The target is a STAS/SEC14 domain-containing protein from Flavobacteriaceae: MIHSVYNEELKILETQFKDDVSMHDIVGYLKSFQEKTSYPRQLRTMVDARDATFSFSYKALKSFNKVKTESLKCYTIVVSAVVINSPATAAISTLYGAIARNKKYKYKVFSTHEAAVSWLEGFEFLDE

The starting binder is a nanobody (VHH): EVQLVESGGGLVQAGGSLRLSCVASGILLEDHIMAWYRQPPGNERDWVATIIADLTAYADSVKGRFTVSRDNAKNTLYLQMNSLEPEDTATYYCWDFGTRIWGQGTLVTVSS

The predicted pose of the binder on its target:
Amino acid sequence: MIHSVYNEELKILETQFKDDVSMHDIVGYLKSFQEKTSYPRQLRTMVDARDATFSFSYKALKSFNKVKTESLKCYTIVVSAVVINSPATAAISTLYGAIARNKKYKYKVFSTHEAAVSWLEGFEFLDE
Amino acid sequence: EVQLVESGGGLVQAGGSLRLSCVASGILLEDHIMAWYRQPPGNERDWVATIIADLTAYADSVKGRFTVSRDNAKNTLYLQMNSLEPEDTATYYCWDFGTRIWGQGTLVTVSS
């Protein structure tokens, strides 16, 4: 399950991945994200994946990159903090970041919600 | 009918080396995210290493000593373990992230 709420107080799009999350679920989320016109074009987002279980192949992950790139086309920059409390899942997320580099997408993995929020609040959008 | 079969475990002196193998059937390892885990006696399974394509990541406790690799022609995952310590004693498991299937494990015992 994937659920998103824009937090107006923090100016952060908060997304939770919970329970079994398939590649199909993530693709559906990215398509809805692409179509959202009310989000800031310089977007701070937090993805909490601590309660999620993933099951997809590397082959599926490669095709996912095209969908991810398309989802970002109407944004200037998206800064994403991902909260993961498992070393194994954190390693997969970090390695994926190295495979799926994108100029419009800044990405960092955290083990706690507090660290993720602190990093997002301190992030400075330098280039337009 | 995905199967993962580990081998290469055994008894080794501290400071020694072993190479573990994991032969896969029912999947092509090059298309999958593969990992090694270990379960010390009386403890939970701990993550050891992950390989995606040609990229690898390691638990802090094994960095610099262990190397994960894959031979696509043999559809086999390897774990090269060097500078072994008694705390490396565990049953080692091969794991496929996509199917969530475990091998049956291979026991490594490191004597001091």

The site combines a target loop, including Phe54 to Ser57, with a largely hydrophobic helical surface bearing Tyr58, Ile92, Leu95 and Ile99. The binder's CDR3 lies against the loop, while CDR1, CDR2 and framework Trp47 meet the helices. Numbering is sequential along each chain and follows no antibody scheme. All structures and outcomes here are computed, and none has been confirmed by experiment.

## Design 1: Glu30Met

What happens when Glu30Met replaces a CDR1 acid with a hydrophobic side chain?

Prediction: Modelled affinity is essentially unchanged. Both residues only graze target Tyr58, so methionine probably has little to bury itself against. The starting binder remains the parent sequence, the one on which the next mutations are made.

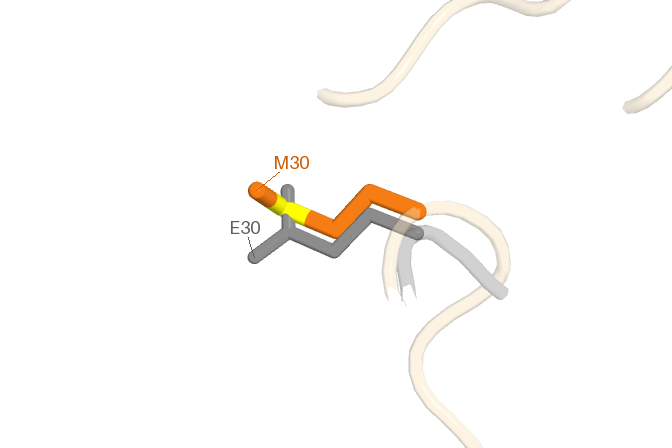
Glu30Met, with the old side chain gray and the new one orange; target residues, blue in close-ups, are too distant to be drawn here. Throughout, dashed lines are the polar contacts of just the one model drawn; the description keeps to bonds found in a majority of the models.

## Design 2: Phe97Glu and Gly98Ser

How does CDR3 fare with the more polar pair Phe97Glu and Gly98Ser?

Prediction: Predicted affinity increases, and both mutations enter the parent sequence. Phe97 lies against target Phe54, Ser55, Phe56 and Ile92, of which glutamate keeps only Ile92. Ser98 settles against target Ser57, which glycine only brushes, while binder Arg100 loses its packing with target Ser55. With so much contact lost, the gain is not readily explained, and neither mutation can be credited alone.

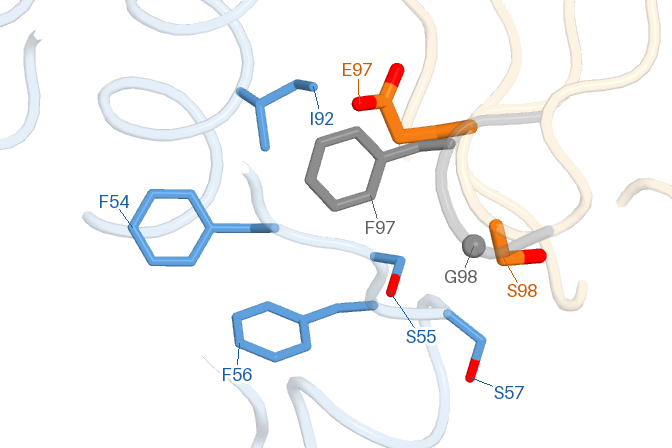
Phe97Glu and Gly98Ser beside target Phe54 to Ser57 and Ile92.

## Design 3: Ile33Thr

What does Ile33Thr do by bringing a hydroxyl into CDR1?

Prediction: It decreases predicted affinity, so Ile33 stays. Both side chains contact target Ile92, and threonine adds a hydrogen bond to target Tyr96. That bond may not repay the cost of removing water from a hydroxyl and giving up hydrophobic bulk.

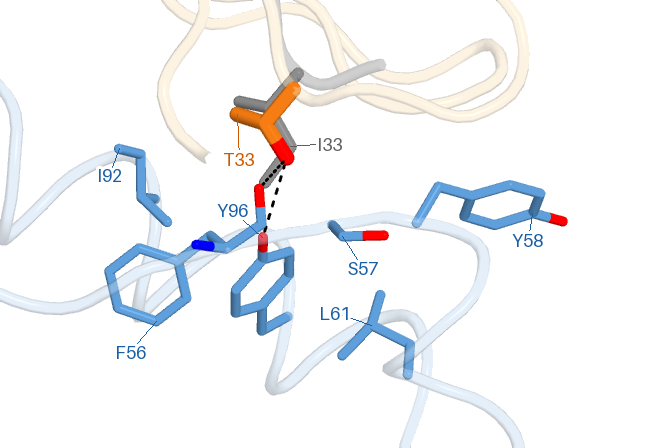
Ile33Thr among target Tyr58, Leu61, Ile92 and Tyr96.

## Design 4: Thr50Leu and Ile52Met

Thr50Leu removes a hydroxyl from CDR2 and Ile52Met adds flexibility. What follows?

Prediction: The pair increases predicted affinity and is carried forward. Thr50 only skims target Ile92 and Leu95, whereas leucine rests against Ile92. Met52 keeps isoleucine's contacts with target Tyr58 and Leu95 but drops Ile92 and Ile99, and binder Ala57 eases away from target Leu95. The new pair may fit the hydrophobic helix better, though their contributions cannot be separated.

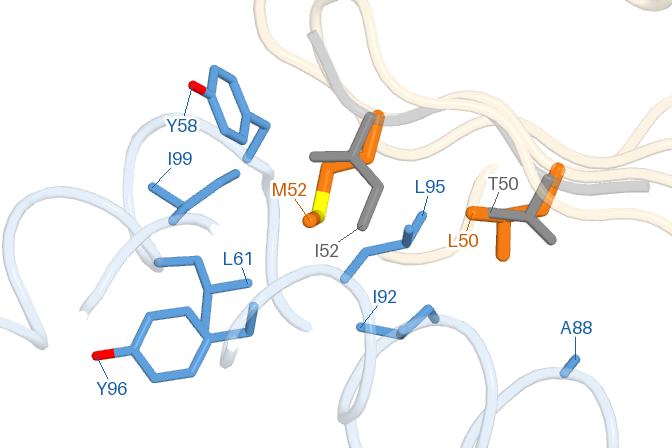
Thr50Leu and Ile52Met with target Tyr58, Ile92, Leu95 and Ile99.

## Design 5: Ser98Pro

What if Ser98Pro stiffens CDR3?

Prediction: Predicted affinity decreases sharply, and the parent sequence stands. Serine sits against target Phe56 and Ser57, but the proline variant cannot be placed reliably on the target. Proline restricts the backbone and removes its amide hydrogen, which may distort the loop.

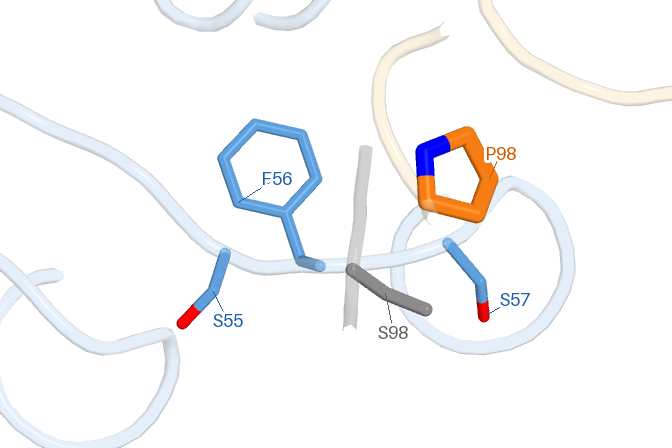
Ser98Pro beside target Ser55, Phe56 and Ser57.

## Design 6: Ile33Leu and Ala53Asp

How do Ile33Leu, which moves a branch in CDR1, and Ala53Asp, which adds a charge to CDR2, combine?

Prediction: They bring a large decrease in predicted affinity and are dropped. In the parent sequence, Ile33 fits among target Ser57, Tyr58 and Ile92, and Ala53 also meets that tyrosine. The variant has no dependable binding geometry. Altered branching or a charge beside the aromatic ring could each be responsible.

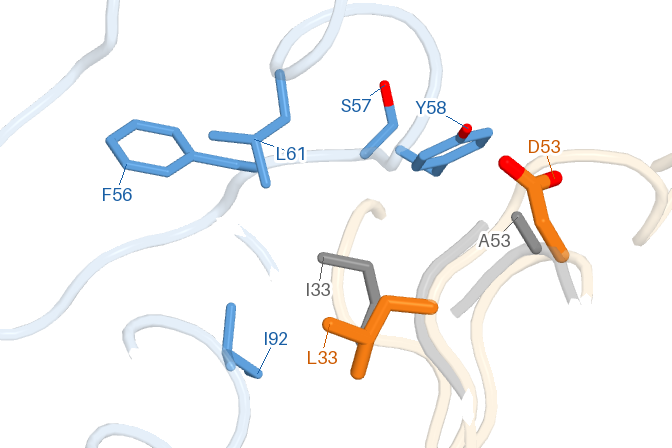
Ile33Leu and Ala53Asp overlaid on the parent's pose, near target Ser57, Tyr58 and Ile92.

## Design 7: Ala57Asp and Arg100Phe

Ala57Asp gives CDR2 an acid, and Arg100Phe makes a basic CDR3 residue aromatic. What is the result?

Prediction: Predicted affinity decreases steeply, and neither is kept. Ala57 lightly touches target Ala91 and Leu95, while Arg100 lies along target Thr53 and Ser55 and hydrogen-bonds to the Phe54 backbone. The new contacts are uncertain, but a phenyl ring cannot make that bond, and aspartate may suit its nonpolar neighbours poorly.

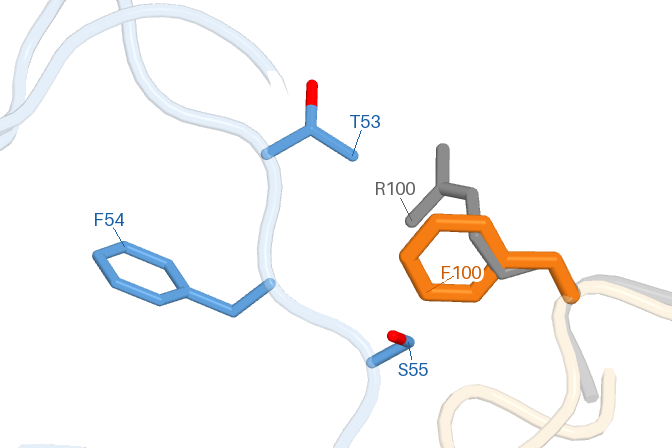
Arg100Phe overlaid on the parent's pose, beside target Thr53, Phe54 and Ser55.

## Design 8: Ala53Gly

What comes of removing a CDR2 methyl group with Ala53Gly?

Prediction: Predicted affinity increases, and Gly53 joins the parent sequence. Alanine presses against target Tyr58, which glycine hardly reaches, so added contact is not the explanation. Glycine may relieve crowding or allow a more comfortable turn in the backbone.

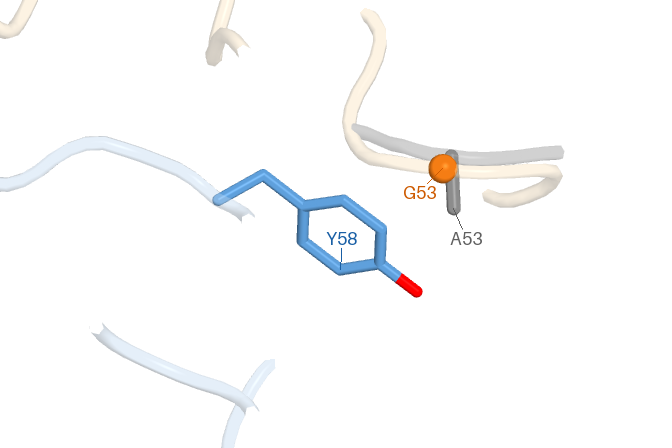
Ala53Gly next to target Tyr58.

## Design 9: Gly53His and Ser98Val

What happens when Gly53His and Ser98Val add bulk to CDR2 and CDR3?

Prediction: Together they decrease predicted affinity and are set aside. Unlike glycine, His53 leans on target Tyr58. Val98 keeps serine's contact with target Ser57 but loses Phe56. Binder Arg100 gains target Thr53, but Ile33 loses target Ser57, and Asp31 loses its backbone hydrogen bond and packing with target Lys59. Either larger residue may be nudging CDR1 out of place.

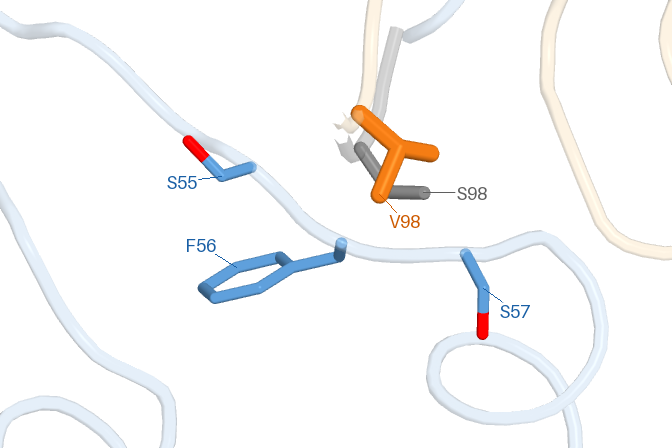
Ser98Val beside target Ser55, Phe56 and Ser57.

## Design 10: Leu50Phe

How does CDR2 respond to the aromatic ring of Leu50Phe?

Prediction: The decrease in predicted affinity is large, so Leu50 remains. Leucine nestles against target Ala88 and Ile92, while the variant finds no convincing placement. A broad, rigid ring is probably too much for this space.

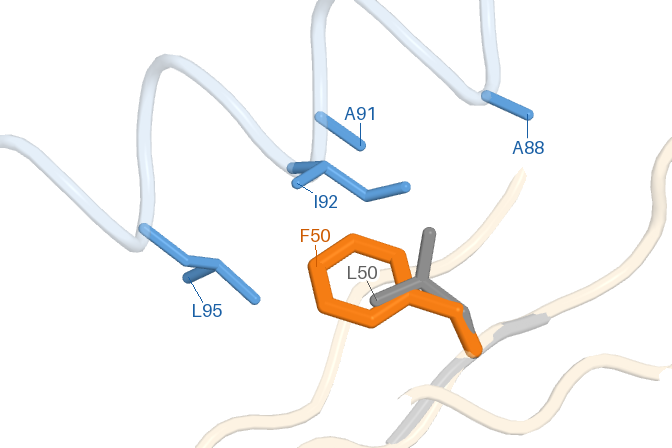
Leu50Phe overlaid on the parent's pose, facing target Ala88, Ala91, Ile92 and Leu95.

## Design 11: Asp31Tyr and Leu55Ser

What do an aromatic Asp31Tyr in CDR1 and a small, polar Leu55Ser in CDR2 bring?

Prediction: Predicted affinity decreases, leaving the parent sequence as it is. Tyr31 keeps aspartate's backbone hydrogen bond to target Tyr58 but loses the bond and packing with Lys59. Ser55 keeps leucine's contact with target Leu95 but not Ile99, and binder Ile33 loses target Ser57. Both weaker backbone pairing and reduced hydrophobic cover could contribute.

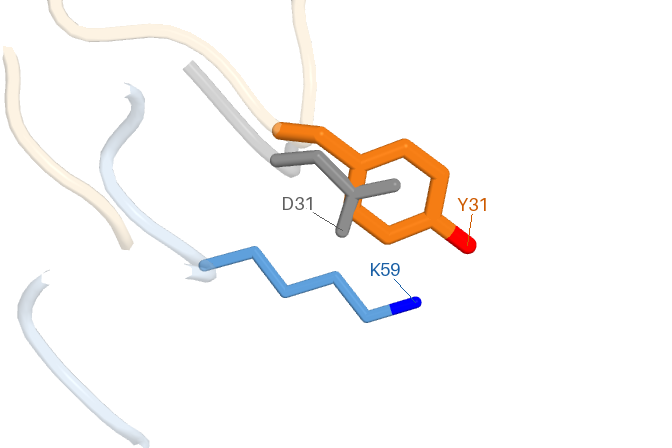
Asp31Tyr next to target Lys59.

## Design 12: His32Glu

What is the effect of making CDR1 more acidic with His32Glu?

Prediction: This mutation increases predicted affinity and is retained. Histidine only grazes target Tyr58, and glutamate only grazes target Ser57 and Tyr58. Elsewhere, binder Arg100 gains a salt bridge to target Asp20 and contact with Thr53, while binder Leu50 loses target Ala88. The benefit may be indirect, by a route the contacts do not reveal.

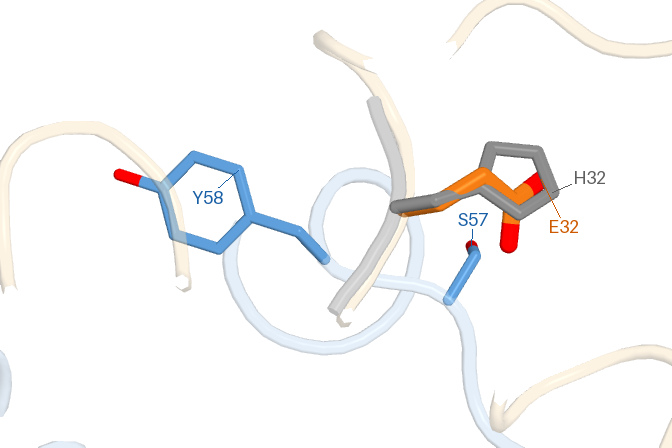
His32Glu near target Ser57 and Tyr58.

## Design 13: Ile33Leu and Arg100His

What if Ile33Leu in CDR1 is paired with Arg100His in CDR3?

Prediction: Predicted affinity decreases greatly, and both are discarded. The parent's Ile33 contacts target Ser57, Tyr58 and Ile92, and its Arg100 reaches target Asp20, Thr53 and Ser55. No trustworthy complex emerges for the variant. Histidine, shorter and mostly neutral, is unlikely to keep the salt bridge, but leucine may share the blame.

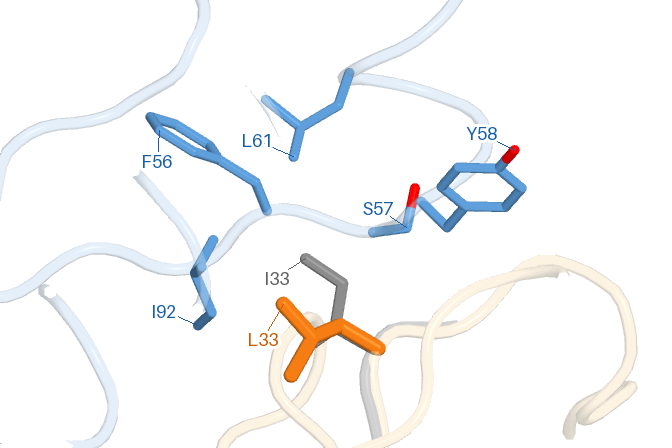
Ile33Leu overlaid on the parent's pose, among target Ser57, Tyr58 and Ile92.

## Design 14: Gly53Ile

What does a branched hydrophobic side chain do in CDR2, through Gly53Ile?

Prediction: It sharply decreases predicted affinity, so glycine stays. Gly53 scarcely touches target Tyr58, and the variant's position is too uncertain to assign contacts. Since the histidine variant still docks, branching next to the backbone may matter beyond size alone.

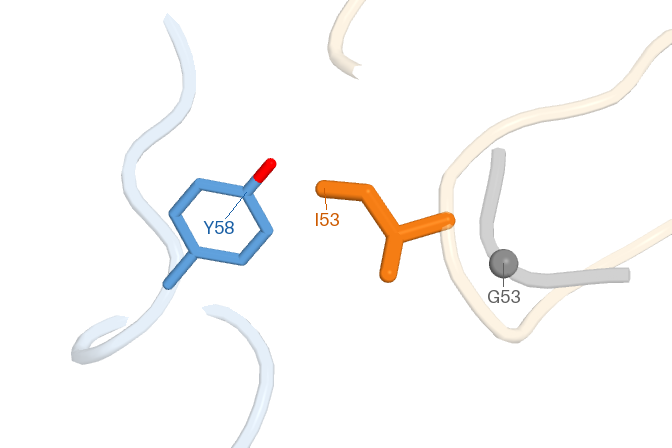
Gly53Ile beside target Tyr58.

## Design 15: Glu32Leu and Leu50Ala

Glu32Leu removes a CDR1 charge and Leu50Ala shortens a CDR2 side chain. How does the design fare?

Prediction: A large decrease in predicted affinity rules out the pair. In the parent sequence, Glu32 skirts target Ser57 and Tyr58, and Leu50 rests on target Ile92. The variant yields no reliable arrangement. Alanine may leave a gap against the helix, and losing the glutamate may also matter.

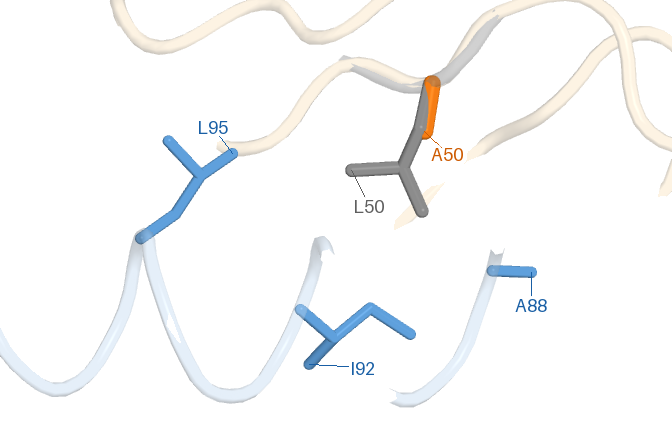
Leu50Ala overlaid on the parent's pose, facing target Ala88, Ile92 and Leu95.

## Design 16: Ile33Pro

What happens when Ile33Pro constrains the CDR1 backbone?

Prediction: Predicted affinity decreases steeply, and Ile33 is kept. Isoleucine spans target Ser57, Tyr58 and Ile92, whereas the proline variant cannot be positioned with confidence. Proline probably fills less of this space and may disturb the nearby backbone bonds of binder Asp31.

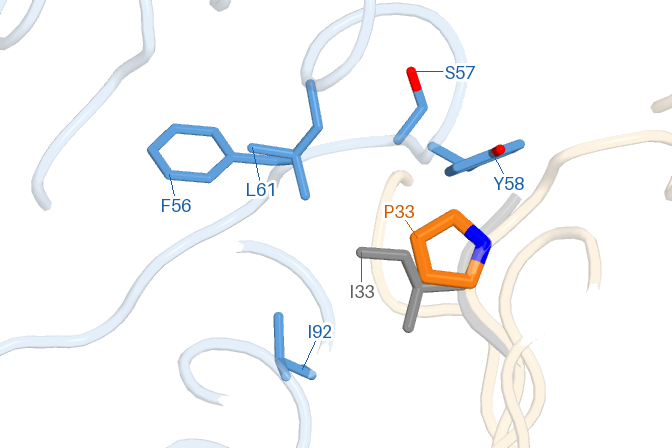
Ile33Pro overlaid on the parent's pose, among target Ser57, Tyr58 and Ile92.

## What this target wants

Design 12 is the best overall, combining His32Glu, Thr50Leu, Ile52Met, Ala53Gly, Phe97Glu and Gly98Ser. Its interface is modelled with confidence, and its predicted affinity is far above the starting binder's.

Its sequence is: EVQLVESGGGLVQAGGSLRLSCVASGILLEDEIMAWYRQPPGNERDWVALIMGDLTAYADSVKGRFTVSRDNAKNTLYLQMNSLEPEDTATYYCWDESTRIWGQGTLVTVSS

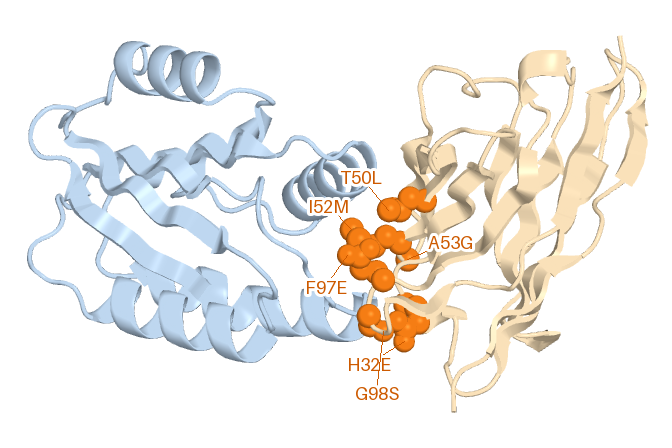
The final complex, with the target pale blue, the binder pale orange and side chains that differ from the start as orange spheres.

Against the target's helices, the predictions favor medium-sized hydrophobic side chains: binder Ile33 on target Tyr58 and Ile92, Leu50 on target Ile92, Met52 on target Tyr58, Leu95 and Tyr96, and Leu55 on target Leu95 and Ile99. Framework Trp47, never varied, covers target Pro87, Ala88 and Ala91.

Around this core they favor polar residues. Binder Asp31 pairs its backbone with target Tyr58 and Lys59, a small Ser98 fits target Phe56 and Ser57, and a long, positive Arg100 reaches target Asp20. Binder Glu97, introduced only alongside Ser98, touches target Ile92. Glu32 and Gly53 are preferred in the binder despite making little contact.

The predictions disfavor proline at binder positions 33 and 98, threonine at 33, phenylalanine at 50 and isoleucine at 53. They also caution against Ile33Leu, shrinking Leu50 or Leu55, and replacing Asp31 or Arg100, though that evidence comes only from paired mutations.